Reading the interface of a minibinder against 4a-hydroxytetrahydrobiopterin dehydratase

A phenylalanine on an edge strand marks this site on 4a-hydroxytetrahydrobiopterin dehydratase from Paraperlucidibaca, offering a binder both a ring to pack against and a backbone to pair with. All structures and binding effects here are computed, not measured.

Target sequence: MNTLWPQWQTRDDGLHIAMGFANFDAVQGFVTELMAWAQRNDHHPEVSFGYAQATVRWFSHDAGAITERDQRAARATQQLMTTWGATVS

Starting 68-residue minibinder: MRSRRRAYLEAAQVALEFLKAFKEGRLPEEYVEELEEWFRRNFRGAKFKVKVILDAEDPRAEFTLVLN

Co-folded model of the target and the binder:
Amino acid sequence: MNTLWPQWQTRDDGLHIAMGFANFDAVQGFVTELMAWAQRNDHHPEVSFGYAQATVRWFSHDAGAITERDQRAARATQQLMTTWGATVS
Amino acid sequence: MRSRRRAYLEAAQVALEFLKAFKEGRLPEEYVEELEEWFRRNFRGAKFKVKVILDAEDPRAEFTLVLN
Repeated sequence: MNTLWPQWQTRDDGLHIAMGFANFDAVQGFVTELMAWAQRNDHHPEVSFGYAQATVRWFSHDAGAITERDQRAARATQQLMTTWGATVS
Repeated sequence: MRSRRRAYLEAAQVALEFLKAFKEGRLPEEYVEELEEWFRRNFRGAKFKVKVILDAEDPRAEFTLVLN
């Protein structure tokens, strides 16, 4: 089981991470695969993205808290960040 | 809600194509309003925000997609 990177920020409204990419093709790949993961797992993040950056927030609204579903989703996000060459901001 | 969840993936794909067009200089300002209207009509229940960032060296749009 992969450990969450220390750059994940725990806030009242979820687990947050910010990242940069070398180019827009990498942003596109990351966001597309992240949303595909969300669909397969029926758990969706808040995602902001631009030309070379993105932020992701995981939160369980049904629980009103961060849960194991969010931690599992954060680990999957880390794997996708590695796949697409993201640099943690 | 399967169709709403698929709509979020489709919305992300549309937003990515919009950002590509904006980066290539093919995006007139009124296109942002049309995109927001299109999202309202086609992806009800999703929060969608667009911010145009006019940086002289890196003009871009930023999208936030949230499931309600």

That phenylalanine is the target's F49. The binder's second strand pairs with target V47 and F49, while its first helix runs from target H44, past M35, to F24 and Y51. Each step makes substitutions in the working design, meaning the best binder so far.

Step 1 makes R5S and L9R in the helix. Binder R5 lies against target H44 and forms a salt bridge with D42, while binder L9 touches target M35. With both in place, predicted binding is stronger than for the starting design, so they stay. S5 hydrogen bonds to target H44, and R9 rests on target M35 and A36 while bonding to Q39. Binder Q13 also gains a hydrogen bond to target T32. Arginine's long stem plausibly replaces leucine's packing while its tip reaches a polar partner.

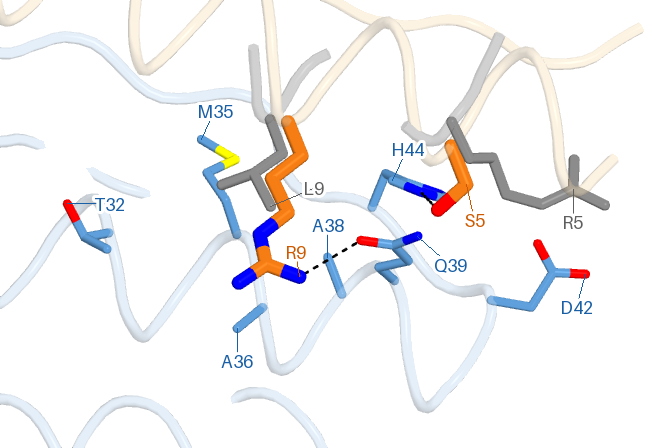
R5S and L9R, with old side chains gray, new ones orange, and target residues including M35, Q39, D42 and H44 blue. Throughout, dashed lines are the polar contacts of just the one model drawn; the text follows the consensus of the predictions, so the two can differ.

Step 2 pairs L16R in the helix with E62Q in the second strand. L16 nestles among target F24, Q28, V31 and F49, and E62 touches target S48. If these substitutions are made, the binder is expected to bind far worse. No reliable bound arrangement emerges, probably because a charge is being pushed into a largely hydrophobic pocket.

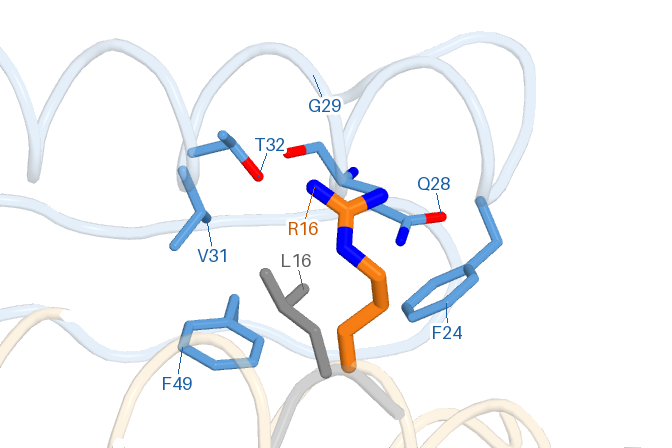
L16R laid onto the earlier design's pose, near target F24, Q28, V31 and F49.

Step 3 combines L16R, in that same pocket, with M1A, at a terminal residue with no consistent target contact. The predicted verdict on binding: greatly worsened. Again the binder cannot be placed with confidence. Since the two variants share only L16R, losing the leucine is the likely cause.

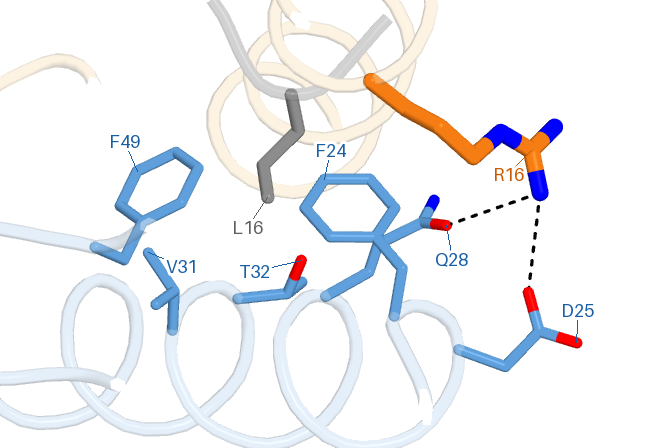
L16R with target F24, D25, Q28, V31 and F49.

Step 4 makes Y8F, D58L and L65I. Helix residue Y8 touches target M35, H44 and P45 and hydrogen bonds to the P45 backbone, while the binder's loop D58 and strand L65 have no persistent contacts here. With these changes, the modelled binder holds the target about as firmly, and they are not kept. F8 retains the packing without the hydrogen bond, I65 pairs with target V47 and touches F49, and binder P59 gains a backbone bond to target Y51. The tyrosine hydroxyl may be dispensable, or the gains may offset its loss.

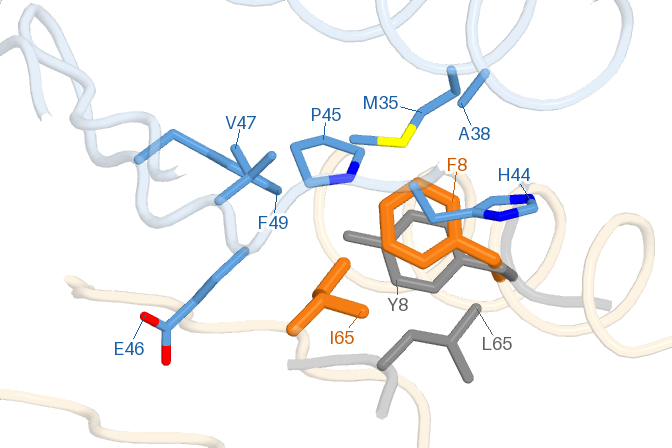
Y8F and L65I with target M35, H44, P45, V47 and F49.

Step 5 is K23H alone, at a helix position where lysine leans on target Y51 and makes a backbone hydrogen bond to it. With K23H in place, computed binding is stronger than for the working design, and it is adopted. H23 still meets target Y51, without the hydrogen bond. Binder T64 gains a hydrogen bond to target S48, and binder L65 reaches target F49. A compact ring may suit the tyrosine better than a flexible lysine does.

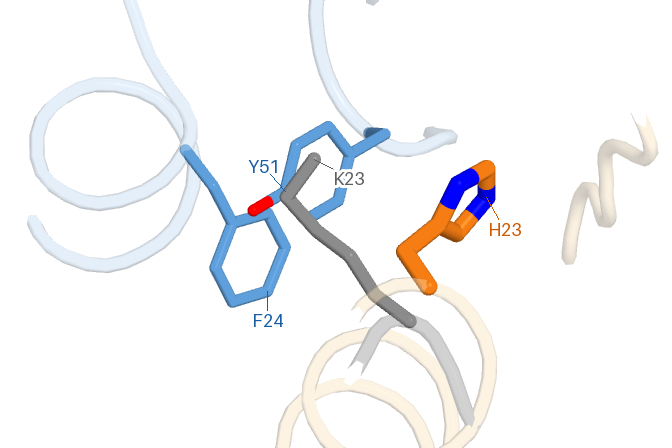
K23H with target F24 and Y51.

Step 6 tries Y8E and V66R. Y8 sits against target M35 and H44 and bonds to the P45 backbone, and strand residue V66 touches target E46. If both are made, the binder is predicted to bind worse. E8 hydrogen bonds to target H44 but leaves M35, as does binder A12. R66 stays on target E46, near the like charge of target R57. Either uncovering the methionine or charge repulsion could be responsible.

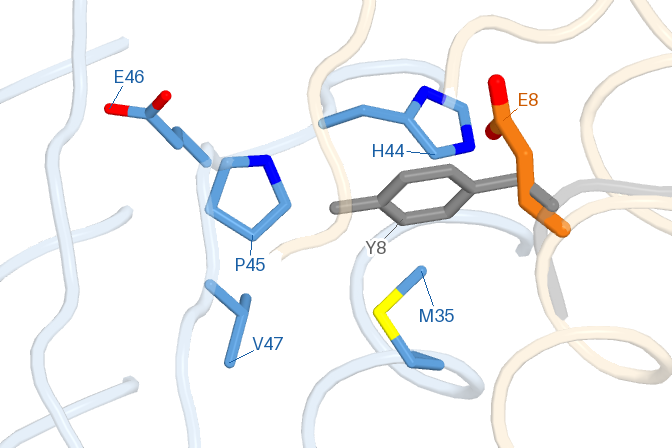
Y8E with target M35, H44 and P45.

Step 7 combines V66R, beside target E46, with F63I. Binder F63 meets target F49 through both packing and a backbone hydrogen bond. The computed verdict: improved, and both carry forward. I63 keeps the backbone bond, and R66 again lies by target E46 and R57. Binder S5 and E62 pick up target Q39 and S48, respectively. Isoleucine's preference for strands may help, though its effect is not isolated. Since R66 is tolerated here, Y8E looks like the problem in step 6.

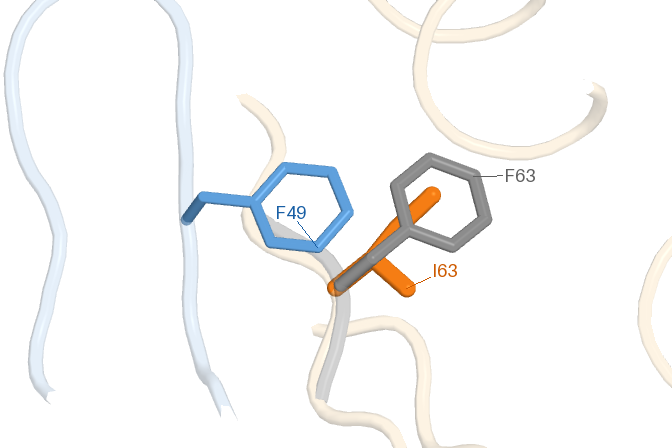
F63I beside target F49.

Step 8 makes R6E and G45P. Helix residue R6 only grazes target Q39, and loop residue G45 has no lasting contact. With this pair, the binder is expected to hold the target about as firmly, so the working design stands. The new residues are just as peripheral, which probably explains why even a charge reversal matters little.

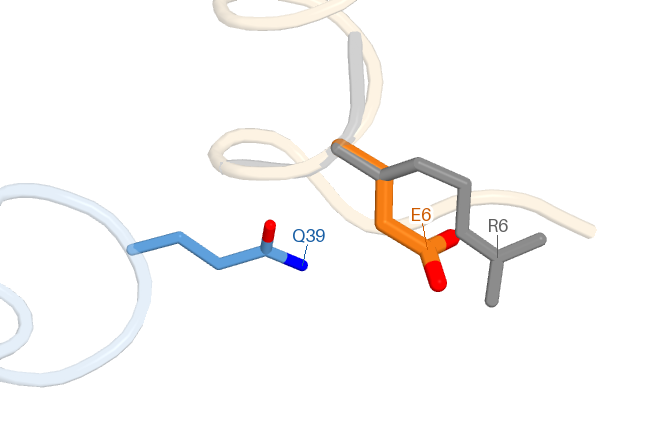
R6E near target Q39.

Step 9 tries R4P and L65V. Helix residue R4 has no regular partner, while L65 pairs with the target's V47 backbone and touches F49. With these in place, predicted binding is weaker than for the working design. V65 now contacts target H44 and makes a backbone bond to H61, and binder Y8 gains packing against target P45. The strand seems to have slipped, and proline may also disturb the helix.

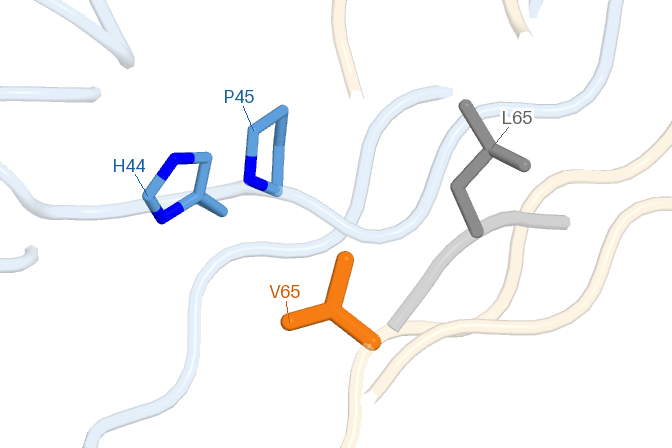
L65V near target H44 and P45, with the old binder laid onto the new pose.

Step 10 joins Y8L and L19V to L65V. Y8 contacts target M35, H44 and the P45 backbone, helix residue L19 covers target F24, F49 and G50, and L65 meets target V47 and F49. If all three are made, the modelled binder binds worse. L8 loses the hydrogen bond, V19 keeps its neighbours, and V65 stays paired but no longer reaches target F49. Shrinking three side chains together may loosen the fit in this background.

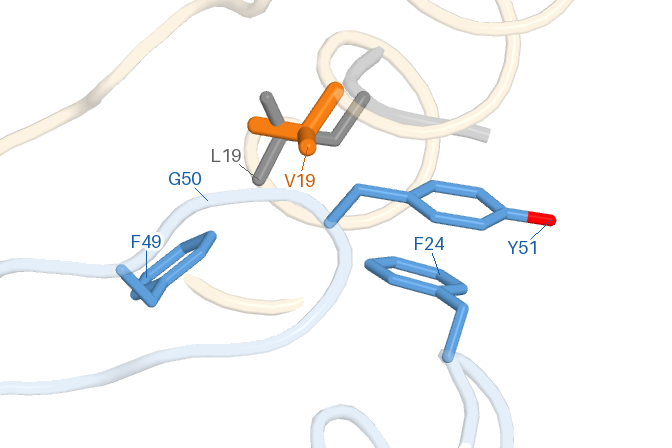
L19V with target F24, F49, G50 and Y51.

Step 11 makes Y8Q and T64H. Y8 has those same partners, and strand residue T64 touches target E46 and hydrogen bonds to S48. The predicted verdict: much worsened. Q8 still meets target M35 and H44 but loses the P45 bond. H64 touches both of threonine's partners, its hydrogen bond moving to target E46, and binder E62 leaves target S48. A polar amide beside methionine and the loss of a strand-favoring threonine are both plausible costs.

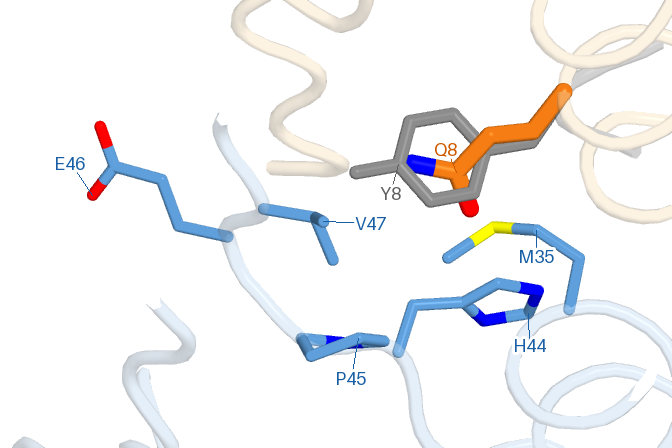
Y8Q with target M35, H44 and P45.

Step 12 makes F48V in the first strand, D58G in a loop, and L65V. Of the old residues, only L65 consistently meets the target, at V47 and F49. With these three, the binder is predicted to hold the target more firmly, and all are kept. V65 preserves both contacts. Binder Y8 and Q13 gain packing against target P45 and T32, and binder E17 bonds to target Q28. Binder R66 moves clear of target R57, while binder S5 leaves target Q39. Since L65V also appears in weaker variants, the other two substitutions may help indirectly by changing how the binder settles.

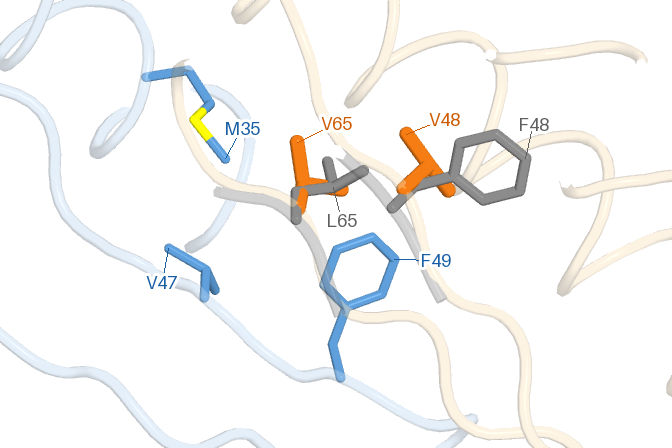
L65V and F48V with target M35, V47 and F49.

Step 13 tries E62K and R66Y. E62 touches target S48 and bonds to Q53, and R66 lies against target E46. With both in place, computed binding is far weaker than for the working design. K62 forms a salt bridge with target E46, Y66 finds no stable partner, and the binder shifts so that its A61 replaces I63 opposite target F49. Helix contacts with target T32 and Q28 disappear. The new salt bridge may come at the expense of the wider fit.

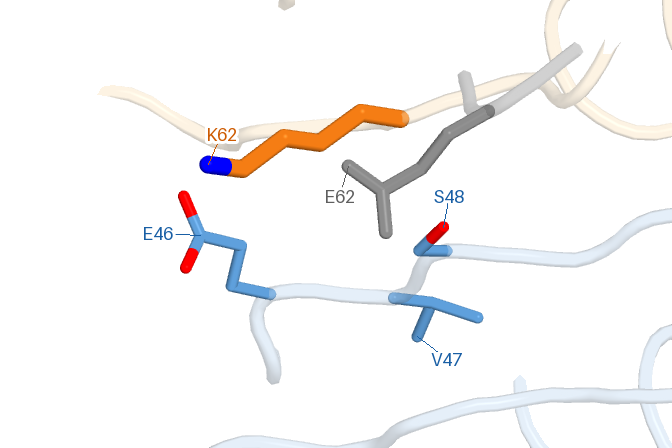
E62K near target E46, V47 and S48, with the old binder laid onto the new pose.

Step 14 makes A61V and I63D in the second strand. A61 only brushes target F49, G50 and Y51, whereas I63 both pairs and packs with target F49. If these are made, the binder is expected to bind far worse. Neither new residue keeps a dependable contact, and interactions with target T32, Q28 and S48 are lost. Aspartate is a poor strand former and probably a poor neighbour for the phenyl ring.

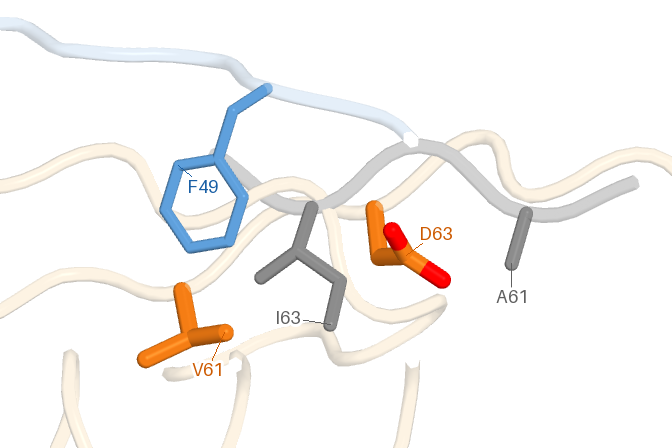
I63D and A61V with target F49.

Step 15 rewrites that stretch with A61D, E62D and I63R, where the old residues span target S48 to Y51 and reach Q53. The modelled verdict: sharply worsened. Neither aspartate engages the target, and R63 only skims it around F49. Binder T64 now reaches target F49 and Q53, while the helix loses contacts with target P45, T32 and Q28. The fully charged stretch appears to disrupt strand pairing.

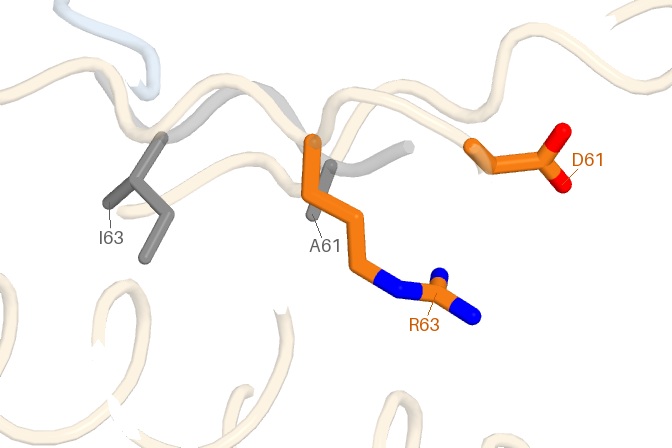
I63R and A61D, with the old binder laid onto the new pose and no target residue close enough to draw.

Step 16 makes Q13R, V65N and R66Y. Helix residue Q13 bonds to target T32, V65 meets target V47 and F49, and R66 touches target E46. With these changes, the computed hold on the target is about as firm, and the working design stays. R13 and Y66 disengage, N65 hydrogen bonds to target H44 and E46, and the binder shifts. Its A61 takes over pairing with target F49, and its R60 replaces T64 in bonding to target S48. The new contacts apparently compensate, so a shifted strand need not be costly.

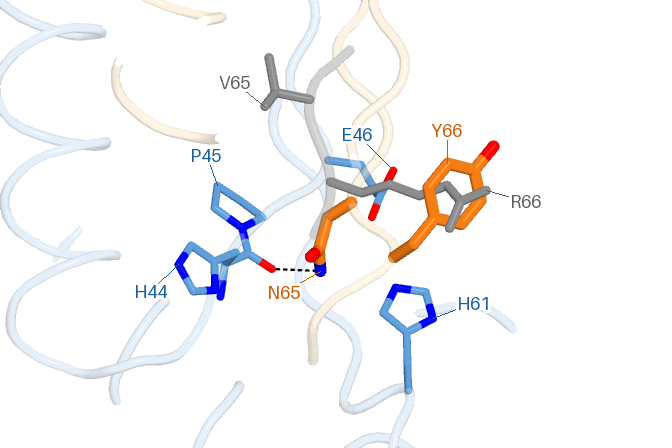
V65N and R66Y near target H44, P45, E46 and H61, with the old binder laid onto the new pose.

Step 17 makes Y8L and L19V. Y8 lies against target M35, H44 and P45, bonding to the P45 backbone, and L19 covers target F24, F49 and G50. With the pair in place, predicted binding is stronger than for the working design, and both are kept. L8 retains target M35 and H44, V19 adds target Y51, and binder V65 loses its touch on target F49. This variant differs from that of step 10 only by F48V and D58G, so positions outside the interface seem to influence which side chains fit. The contacts alone do not explain how.

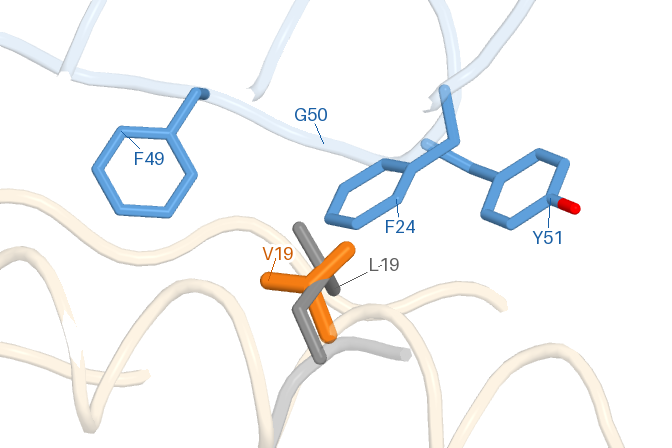
L19V beside target F24, F49, G50 and Y51.

Step 18 tries K20R, I63S and L67I. Helix residue K20 rests on target F24, I63 pairs and packs with target F49, and strand residue L67 touches target H44. If these are made, the binder is predicted to bind far worse. Yet all those contacts survive, R20 adds a salt bridge to target D25 and a hydrogen bond to Q28, and binder R66 forms a salt bridge with target E46. Binder Q13 and E62 lose packing against target T32 and S48. The contacts hardly explain so large a drop, though serine may cover target F49 poorly.

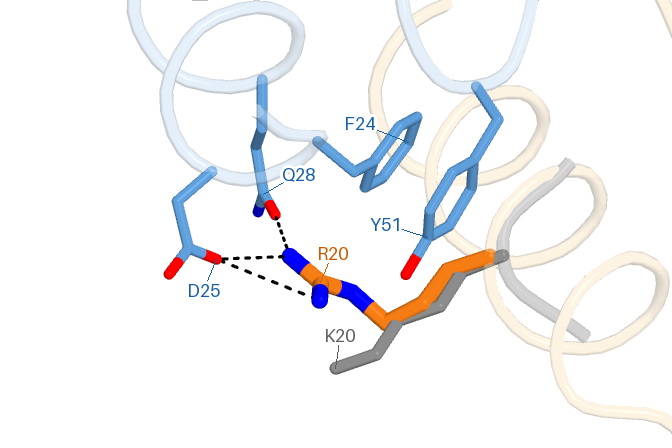
K20R with target F24, D25, Q28 and Y51.

The best design comes from step 17 and carries R5S, Y8L, L9R, L19V, K23H, F48V, D58G, F63I, L65V and V66R. Its interface is confidently modelled, and it is predicted to bind far better than the start.

Final sequence: MRSRSRALREAAQVALEFVKAFHEGRLPEEYVEELEEWFRRNFRGAKVKVKVILDAEGPRAEITVRLN

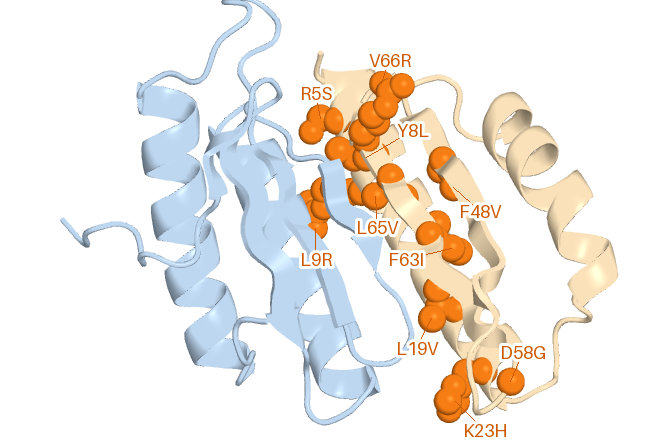
The whole final complex, with the target pale blue, the binder pale orange, and side chains that differ from the start as orange spheres.

The predictions favor a hydrophobic helix face beside a paired strand. On the helix, that means leucine at 16 for the pocket by target F24 and F49, an aliphatic residue at 19, and leucine or an aromatic ring at 8 over target M35. The best sizes at 8 and 19 depend on the rest of the binder. Around this core, binder S5, R9, Q13 and H23 suit target H44, Q39, T32 and Y51, respectively.

On the strand, the predictions favor a hydrophobic residue such as isoleucine at 63 against target F49, threonine at 64 for target S48, and an aliphatic residue at 65 opposite target V47, flanked by binder E62 and R66. They argue most clearly against arginine at 16. Charged or polar replacements for the hydrophobic side chains at 8 and 63 also look best avoided, although each comes with other substitutions, and extra salt bridges do not reliably make up for lost packing.